# Editing a nanobody against pyridoxal phosphate homeostasis protein

The target, pyridoxal phosphate homeostasis protein from Eubacteriales: MNKCALQSSANEKEDNQLTALIPEANKQREAEIQKAYETLQEDIRQSAVRAGRPADSVRLIAVTKNFGTADIDAILALGHTELGENRVQEMNSKIDYYTERNQLYSWHMIGTLQRNKVRQIVGRVAMIHSVDSLPLLKEIEKRSAEAACVTEVLLQVNISLEESKHGFTSAEIAPLLQKRDKFPHIRFRGLMTMAPHYDDPEQTRPIFRAARLLQEKLSTDLNLPDFDQLSMGMTNDYHQAIEEGSTMLRVGSAIFGSRYQ

The starting nanobody: QVQLVESGGGLVQAGGSLRLSCTASGYDFSIERMAWYRQAPGKERELVAAIIYTGSTSYADSVKGRFTISRDNTKNTVSLQMDSLKPEDTAVYYCNAFVYLRGRIVVFHFWGQGTQVTVSS

Here is the predicted structure of the unmutated complex.
Amino acid sequence: MNKCALQSSANEKEDNQLTALIPEANKQREAEIQKAYETLQEDIRQSAVRAGRPADSVRLIAVTKNFGTADIDAILALGHTELGENRVQEMNSKIDYYTERNQLYSWHMIGTLQRNKVRQIVGRVAMIHSVDSLPLLKEIEKRSAEAACVTEVLLQVNISLEESKHGFTSAEIAPLLQKRDKFPHIRFRGLMTMAPHYDDPEQTRPIFRAARLLQEKLSTDLNLPDFDQLSMGMTNDYHQAIEEGSTMLRVGSAIFGSRYQ
Amino acid sequence: QVQLVESGGGLVQAGGSLRLSCTASGYDFSIERMAWYRQAPGKERELVAAIIYTGSTSYADSVKGRFTISRDNTKNTVSLQMDSLKPEDTAVYYCNAFVYLRGRIVVFHFWGQGTQVTVSS
């Protein structure tokens, strides 16, 4: 919290220093975020090359949940456009803010999406990663048709099946895609998955590999060349995800720090 | 990068007509969807009409039968014909486009600066 009103200022010089400290603290926060972002992007590029992939083959989705527009502005100033949000209300307020400022952005819905909120995001987001059930998919189709838009989706797959109730099983995906003509306002672009948290991130590798092999098999078997995206890999496991073929990473804390810190 | 420029707003009496136009300009882009939104003072921005690349359209219930959206694919232009205008149609009207940019795999959303439509009673 800014406490400049609590600091005793005996003269205009001290008041000017306090005012300058507020803008200077904002500049320091901005610089910290920009350095973290540039470091992360270089590491992503180098990790892709070490894995035998093109340097630009992995996209970064900057996860902005619980961070304000001042923090987001720091990476937008560097030309970053792809942002991720977990909650519809927070995402929409940020979309409104940046729309009024003519900012180039591309917002991804990456968190659990309730059916009753789908109407609020169709026509506003670039992609929904978190499509985890047939009822949700049907709602997205209905609302996209009503809004005359085509919504890009990733199907969330639960590879581990241990404790999550979210996501399709691997076996459910092919039958769903075979019925894709029932969803003319949806473009199926690939898969999203999350690995459990492991103390050793190498334990995520089999899960990411399984997601890639599933995506490749689905794309080939159903002749879907545009079903080619893999959204997998977060702050603690993105190196393993890159090595296993991820095309999109969802990273927040490595850019912005811990939430509520 | 893509720019959207709106035209055709203005002042009109109730029962009158206006035609809005919006042209997308830039290089190495393709348009997935064009739409018109509007925002009245103190209200949230709302979808008025949209058209996707297949020609399918959508209209807000409040404008059905009075407004017609159309596009000219050769000029990347969308138009909104507004007939039988009512005072409640008074708003800033914004053009919106979903656009694929060169080297990008997802659409980006572009907005125009808006054009004022005022319908006097």
């Amino acid at each position: 919290m800014n406490k400049c009103a609590l600091q005793s200022s005996a003269n205009e010089k001290e008041d000017n220093q306090l005012t300058a400290l507020i803008p200077e603290a904002n500049k320091q926060r901005e610089a910290e975020i920009q350095k973290a972002y540039e470091t992360l992007q270089e590491d992503i590029r180098q990790s892709a090359v070490r894995a035998g992939r093109p340097a630009d083959s992995v996209r970064l989705i900057a996860v902005t949940k619980n961070f304000g527009t001042a923090d987001i502005d720091a990476i937008l100033a560097l030309g970053h456009t792809e942002l991720g949000e977990n909650r519809v209300q927070e995402m929409n307020s940020k979309i409104d803010y940046y729309t009024e400022r003519n900012q180039l952005y591309s917002w991804h819905m990456i968190g659990t999406l309730q059916r009753n909120k789908v109407r609020q995001i169709v026509g506003r987001v670039a992609m929904i990663h978190s499509v985890d059930s047939l009822p949700l998919l049907k709602e997205i189709e209905k609302r996209s048709a009503e809004a005359a838009c085509v919504t890009e989706v990733l199907l969330q797959v639960n590879i581990s099946l241990e404790e999550s109730k979210h996501g399709f099983t691997s076996a459910e995906i092919a039958p769903l895609l075979q019925k894709r003509d029932k969803f003319p306002h949806i473009r199926f672009r690939g898969l999203m998955t999350m690995a459990p948290h492991y103390d050793d991130p190498e334990q995520t590798r089999p899960i990411f590999r399984a997601a890639r092999l599933l995506q490749e098999k689905l794309s080939t078997d159903l002749n879907l060349p545009d079903f080619d995206q893999l959204s997998m890999g977060m702050t603690n496991d993105y190196h393993q995800a890159i090595e296993e073929g991820s095309t999109m990473l969802r990273v927040g804390s490595a850019i912005f720090g811990s939430r509520y810190q | 990068q893509v720019q959207l420029v709106e035209s055709g707003g203005g002042l009109v009496q109730a029962g009158g007509s206006l035609r809005l136009s919006c042209t997308a300009s830039g290089y190495d882009f393709s348009i997935e969807r064009m739409a018109w939104y509007r925002q009245a003072p103190g209200k949230e921005r709302e979808l008025v009409a949209a058209i996707i690349y297949t020609g399918s359209t959508s209209y807000a219930d409040s404008v059905k039968g009075r407004f017609t959206i159309s596009r000219d694919n050769t000029k990347n232009t969308v138009s909104l014909q507004m007939d039988s205008l009512k005072p409640e149609d008074t708003a800033v009207y914004y053009c919106n486009a979903f656009v694929y940019l060169r080297g990008r795999i997802v659409v980006f959303h572009f907005w125009g600066q808006g054009t004022q439509v005022t319908v006097s009673s």

All structures and binding effects described here are computed predictions, not measurements. Residues are numbered sequentially along each chain, without an antibody numbering scheme.

The site spans helix ends, strands and loops. The binder's CDR1 and CDR2 meet target E146 to C149, and binder E32 forms a salt bridge with target R187. CDR3 lies across target L104 to S106 and G123 to A126, reaching the charged R59, E152 and R187. Each variant is made from, and compared with, the best design so far, called the parent.

## H109F

Binder H109, in CDR3, hydrogen bonds to the backbone of target R124 and packs against R124 and V125. With H109F, the binder is predicted to bind less tightly, and the edit is dropped. The variant has no reliable pose. Phenylalanine cannot make histidine's hydrogen bond, but whether that explains the result in this parent is unclear.

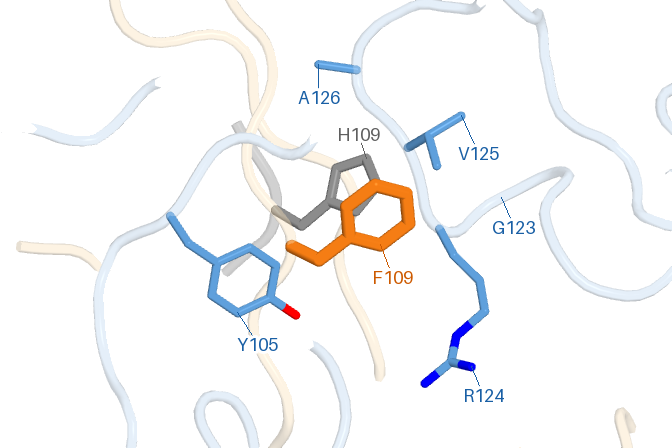
H109F beside target Y105 and G123 to A126, with the old side chain gray, the new one orange and target residues blue. Only one of the repeated predictions is pictured each time, with dashes for its possible hydrogen bonds; the text follows the consensus of the predictions, so the two can differ.

## R33Y/F98Y

Binder R33, in CDR1, hydrogen bonds to the backbone of target A147 and A148 and rests on C149. Binder F98, in CDR3, lies against target G123. R33Y/F98Y is predicted to be a weaker binder, so the parent stays. Its placement is uncertain. Tyrosine probably cannot reproduce arginine's backbone bonds, though the two edits cannot be separated.

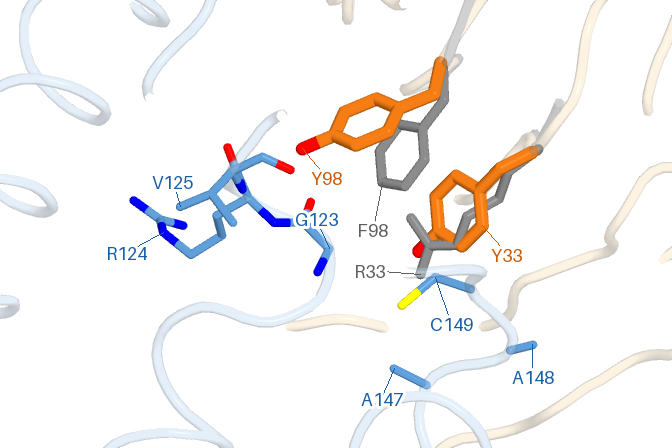
R33Y/F98Y, laid onto the parent's pose, with target G123 to V125 and A147 to C149.

## Y100V

Binder Y100, in CDR3, hydrogen bonds to target E152 and R187. Y100V appears detrimental to predicted binding and is discarded. No dependable pose emerges. Valine is short and has no hydroxyl, so it likely leaves both charged residues without this partner.

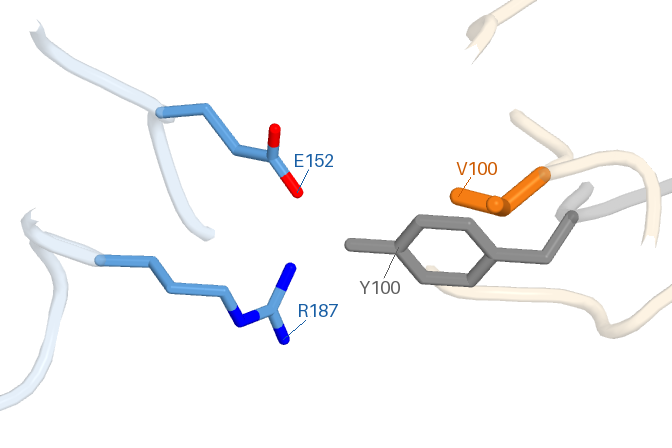
Y100V with target E152 and R187.

## F98P/Y100F

These edits replace the binder ring on target G123 and remove the hydroxyl facing target E152 and R187. With F98P/Y100F, the modelled binder holds the target less tightly, and neither edit is kept. The complex is poorly defined. Losing the hydroxyl would fit the Y100V result, but proline could also distort the base of CDR3.

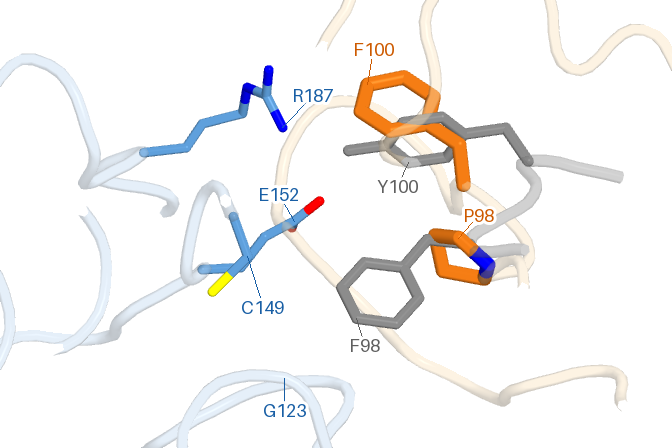
F98P/Y100F, laid onto the parent's pose, with target G123, C149, E152 and R187.

## R104Q

Binder R104, in CDR3, only grazes target R59 and T81. The R104Q variant is computed to be a weaker binder and is set aside. It has no trustworthy pose, and such light contacts do not explain the loss.

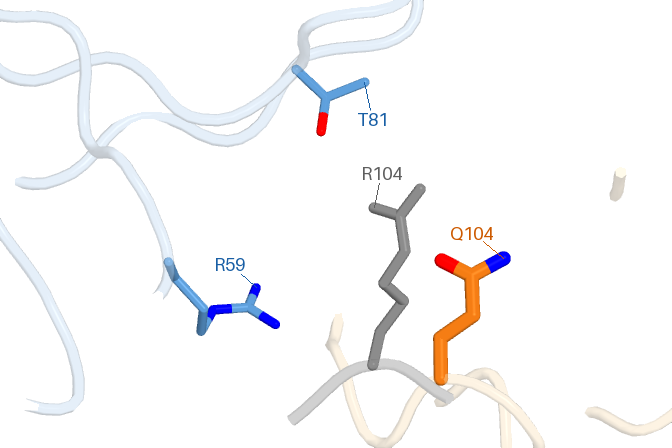
R104Q, laid onto the parent's pose, with target R59 and T81.

## R33F

This edit changes only the binder arginine that bonds to the backbone of target A147 and A148. R33F appears detrimental to binding in the prediction, and arginine stays. The variant cannot be placed with confidence. Arginine offers hydrogen bond donors on a long, flexible arm, which suits exposed backbone carbonyls, and a phenyl ring presumably leaves those unsatisfied.

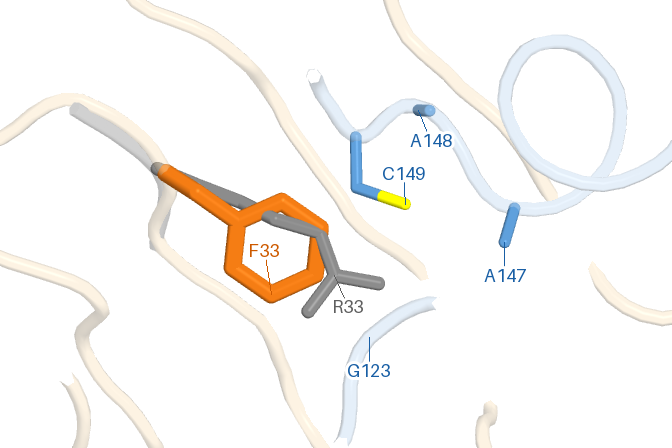
R33F, laid onto the parent's pose, with target G123 and A147 to C149.

## F108A

Binder F108, in CDR3, sits against target T81, L104 and S106. With F108A, the binder is expected to bind less tightly, so the parent is unchanged. No clear pose results. A methyl group probably covers too little of the surface that the ring spans.

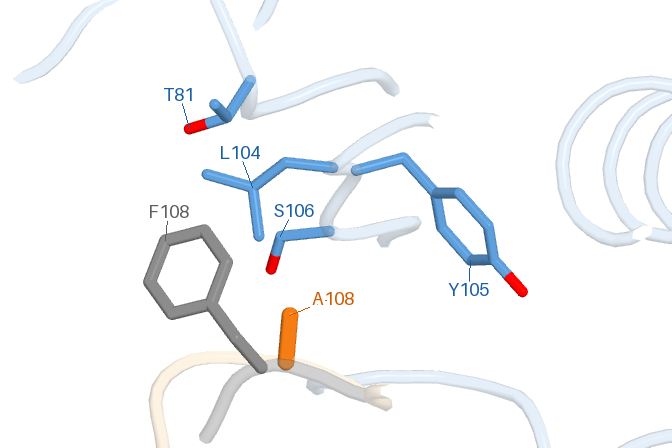
F108A, laid onto the parent's pose, with target T81, L104, Y105 and S106.

## V106S

Binder V106, in CDR3, packs against target A126. V106S is predicted to be a stronger binder and becomes the parent. The serine hydrogen bonds to target R59 and E82, while binder H109 gains a bond to the backbone of target G123. A small hydroxyl can both donate and accept, which likely suits these opposite charges better than valine does.

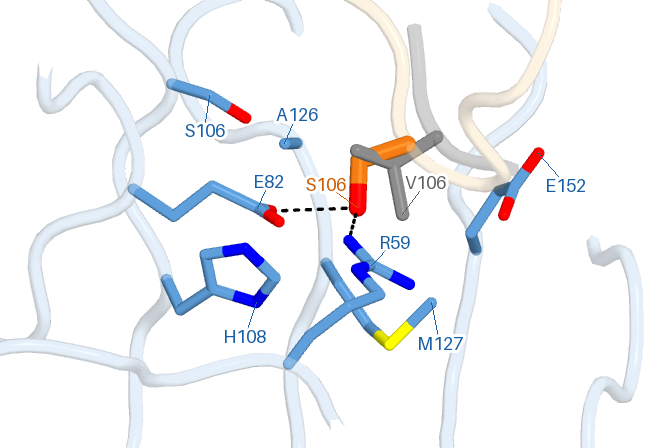
V106S with target residues including R59, E82, H108 and A126.

## I52L/H109F

Binder I52, in CDR2, contacts target A148 and C149. In this parent, binder H109 lies against target Y105 and R124 and bonds to the backbone of G123 and R124. I52L/H109F appears beneficial to predicted binding, and both edits are carried forward.

L52 keeps the old contacts and adds target V150, while F109 gives up the hydrogen bonds and covers target R124, V125 and A126. Binder F98 gains target C149, and binder Y53 loses a hydrogen bond to target R187. Broader nonpolar packing may account for the gain, but neither edit can be credited alone. H109F by itself was unfavorable in the starting design, so its effect may depend on V106S or be outweighed by I52L.

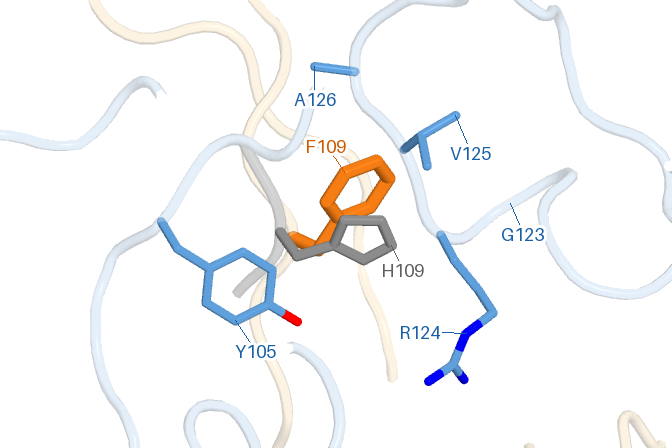
H109F with target Y105 and G123 to A126.

## F109S

Binder F109 now rests on target R124, V125 and A126. With F109S, the binder is predicted to bind about as tightly, and the parent keeps phenylalanine. Serine touches target Y105 instead. Binder F98 leaves target C149 for R124 and V125, and binder Y100 gains packing on target E152. These neighbors may compensate, which suggests that the ring at 109 is dispensable here.

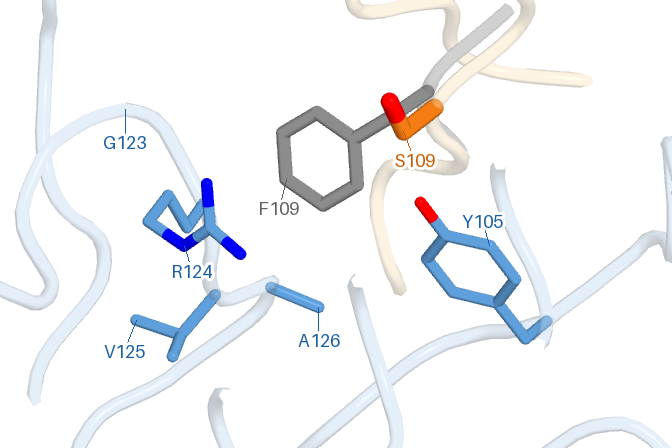
F109S with target Y105 and G123 to A126.

## S58Q/S106Y

Binder S58, in CDR2, hydrogen bonds to the backbone of target E146 and touches A148. Binder S106 bonds to target R59 and E82. S58Q/S106Y is computed to be a far weaker binder and is dropped. It yields no credible pose. Both edits enlarge a small side chain, so crowding at either position is plausible.

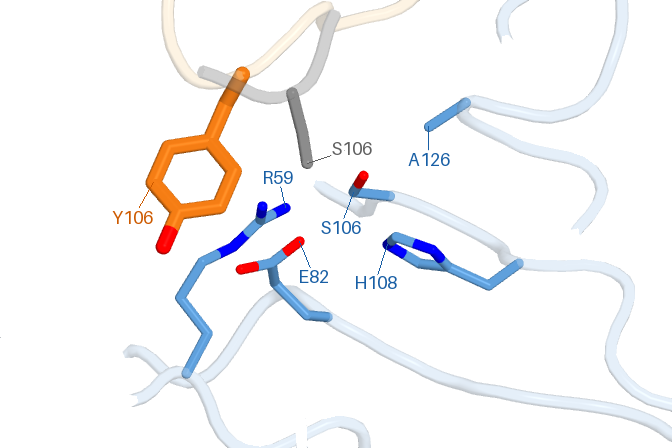
S106Y, laid onto the parent's pose, with target residues including R59, E82, H108 and A126.

## S58A

This edit removes the binder hydroxyl that bonds to the backbone of target E146. S58A appears beneficial to modelled binding and joins the parent. Alanine nestles against target A147 and A148. A methyl group probably suits these small nonpolar residues, while the lost hydrogen bond may have barely repaid the cost of shedding water.

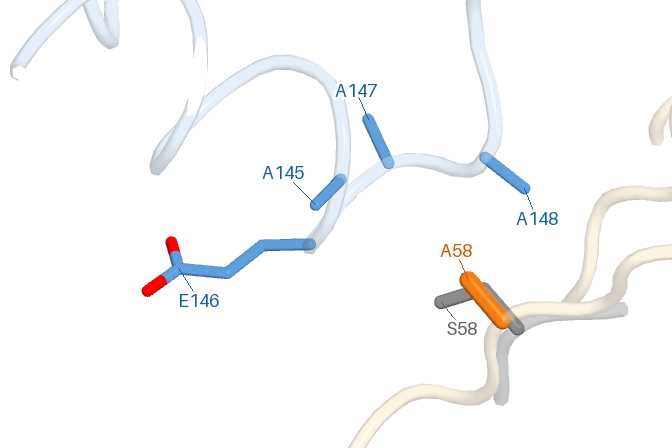
S58A with target A145 to A148.

## R102S

Binder R102, in CDR3, makes no consistent contact with the target. With R102S, predicted binding is about as tight, and the edit is not adopted. Serine makes no lasting contact either, which likely explains the indifference.

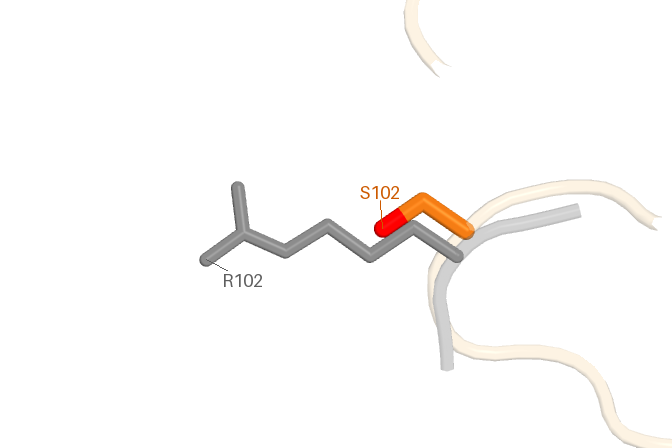
R102S, with no target residue near enough to draw.

## L52Q/F108I

Binder L52 covers target A148, C149 and V150, and binder F108 spans target T81, L104, Y105 and S106. L52Q/F108I is predicted to be a weaker binder, so the parent stands.

Q52 loses target A148, and I108 retains only target L104. Binder L47 also loses target A147, and binder S106 loses its bond to target R59. Binder F109 and W111 gain hydrogen bonds to target Y105, the former backbone to backbone with added packing, but these apparently fall short. Reduced packing at 108 would agree with F108A, although glutamine on a nonpolar patch may share the blame.

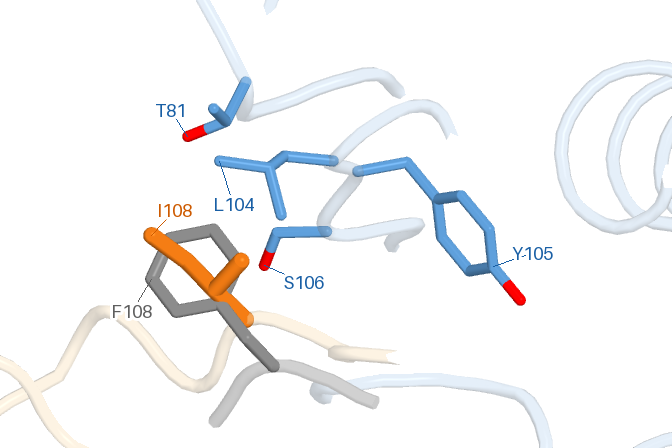
F108I with target T81, L104, Y105 and S106.

## R33D

Binder R33 still bonds to the backbone of target A147 and A148 and lies on C149. R33D appears severely detrimental to predicted binding and is discarded. Its pose is unresolved. Aspartate is short and negative, so it likely faces backbone carbonyls with nothing to donate.

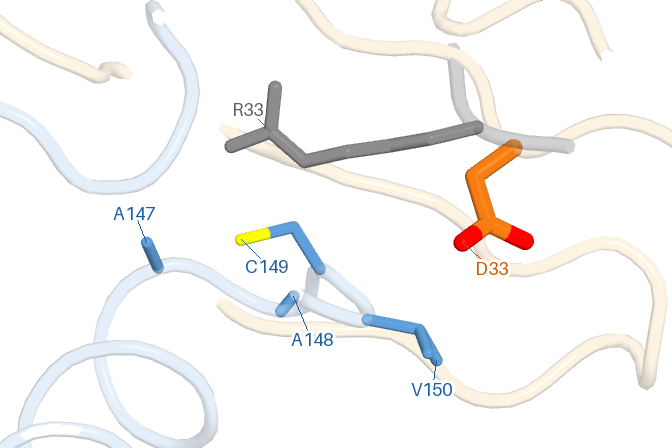
R33D with target A147 to V150.

## The resulting design

The best design overall carries I52L/S58A/V106S/H109F: QVQLVESGGGLVQAGGSLRLSCTASGYDFSIERMAWYRQAPGKERELVAAILYTGSTAYADSVKGRFTISRDNTKNTVSLQMDSLKPEDTAVYYCNAFVYLRGRISVFFFWGQGTQVTVSS

It is predicted to bind far better than the starting nanobody, with a confidently modelled interface.

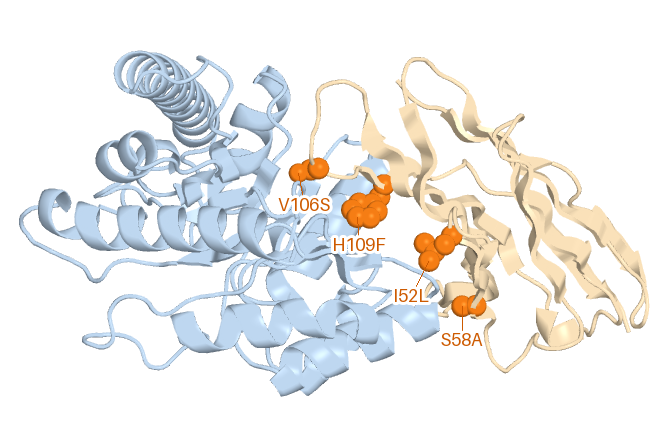
The whole final complex, with the target pale blue, the binder pale orange and the side chains that differ from the start as orange spheres.

## What this target wants

The predictions favor keeping binder R33 against the backbone of target A147 and A148, Y100 between target E152 and R187, and the broad F108 ring over target T81 and L104 to S106. Binder R104 also seems worth keeping, and it hydrogen bonds to target T81 in the final model. The binder's E32 salt bridge persists but is untested.

Near target R59 and E82, the predictions favor a small polar residue at binder 106. Along target A147 to V150, they favor nonpolar packing from alanine at binder 58 and probably leucine at 52. Binder 102 tolerates serine, as does 109, although the effect of edits at 109 may depend on the rest of the design.

They disfavor aromatic or acidic residues at binder 33 and small nonpolar replacements at 100 or 108. Enlarging 58 and 106, placing proline at 98 and placing glutamine at 52 also look risky, though that evidence comes only from paired edits.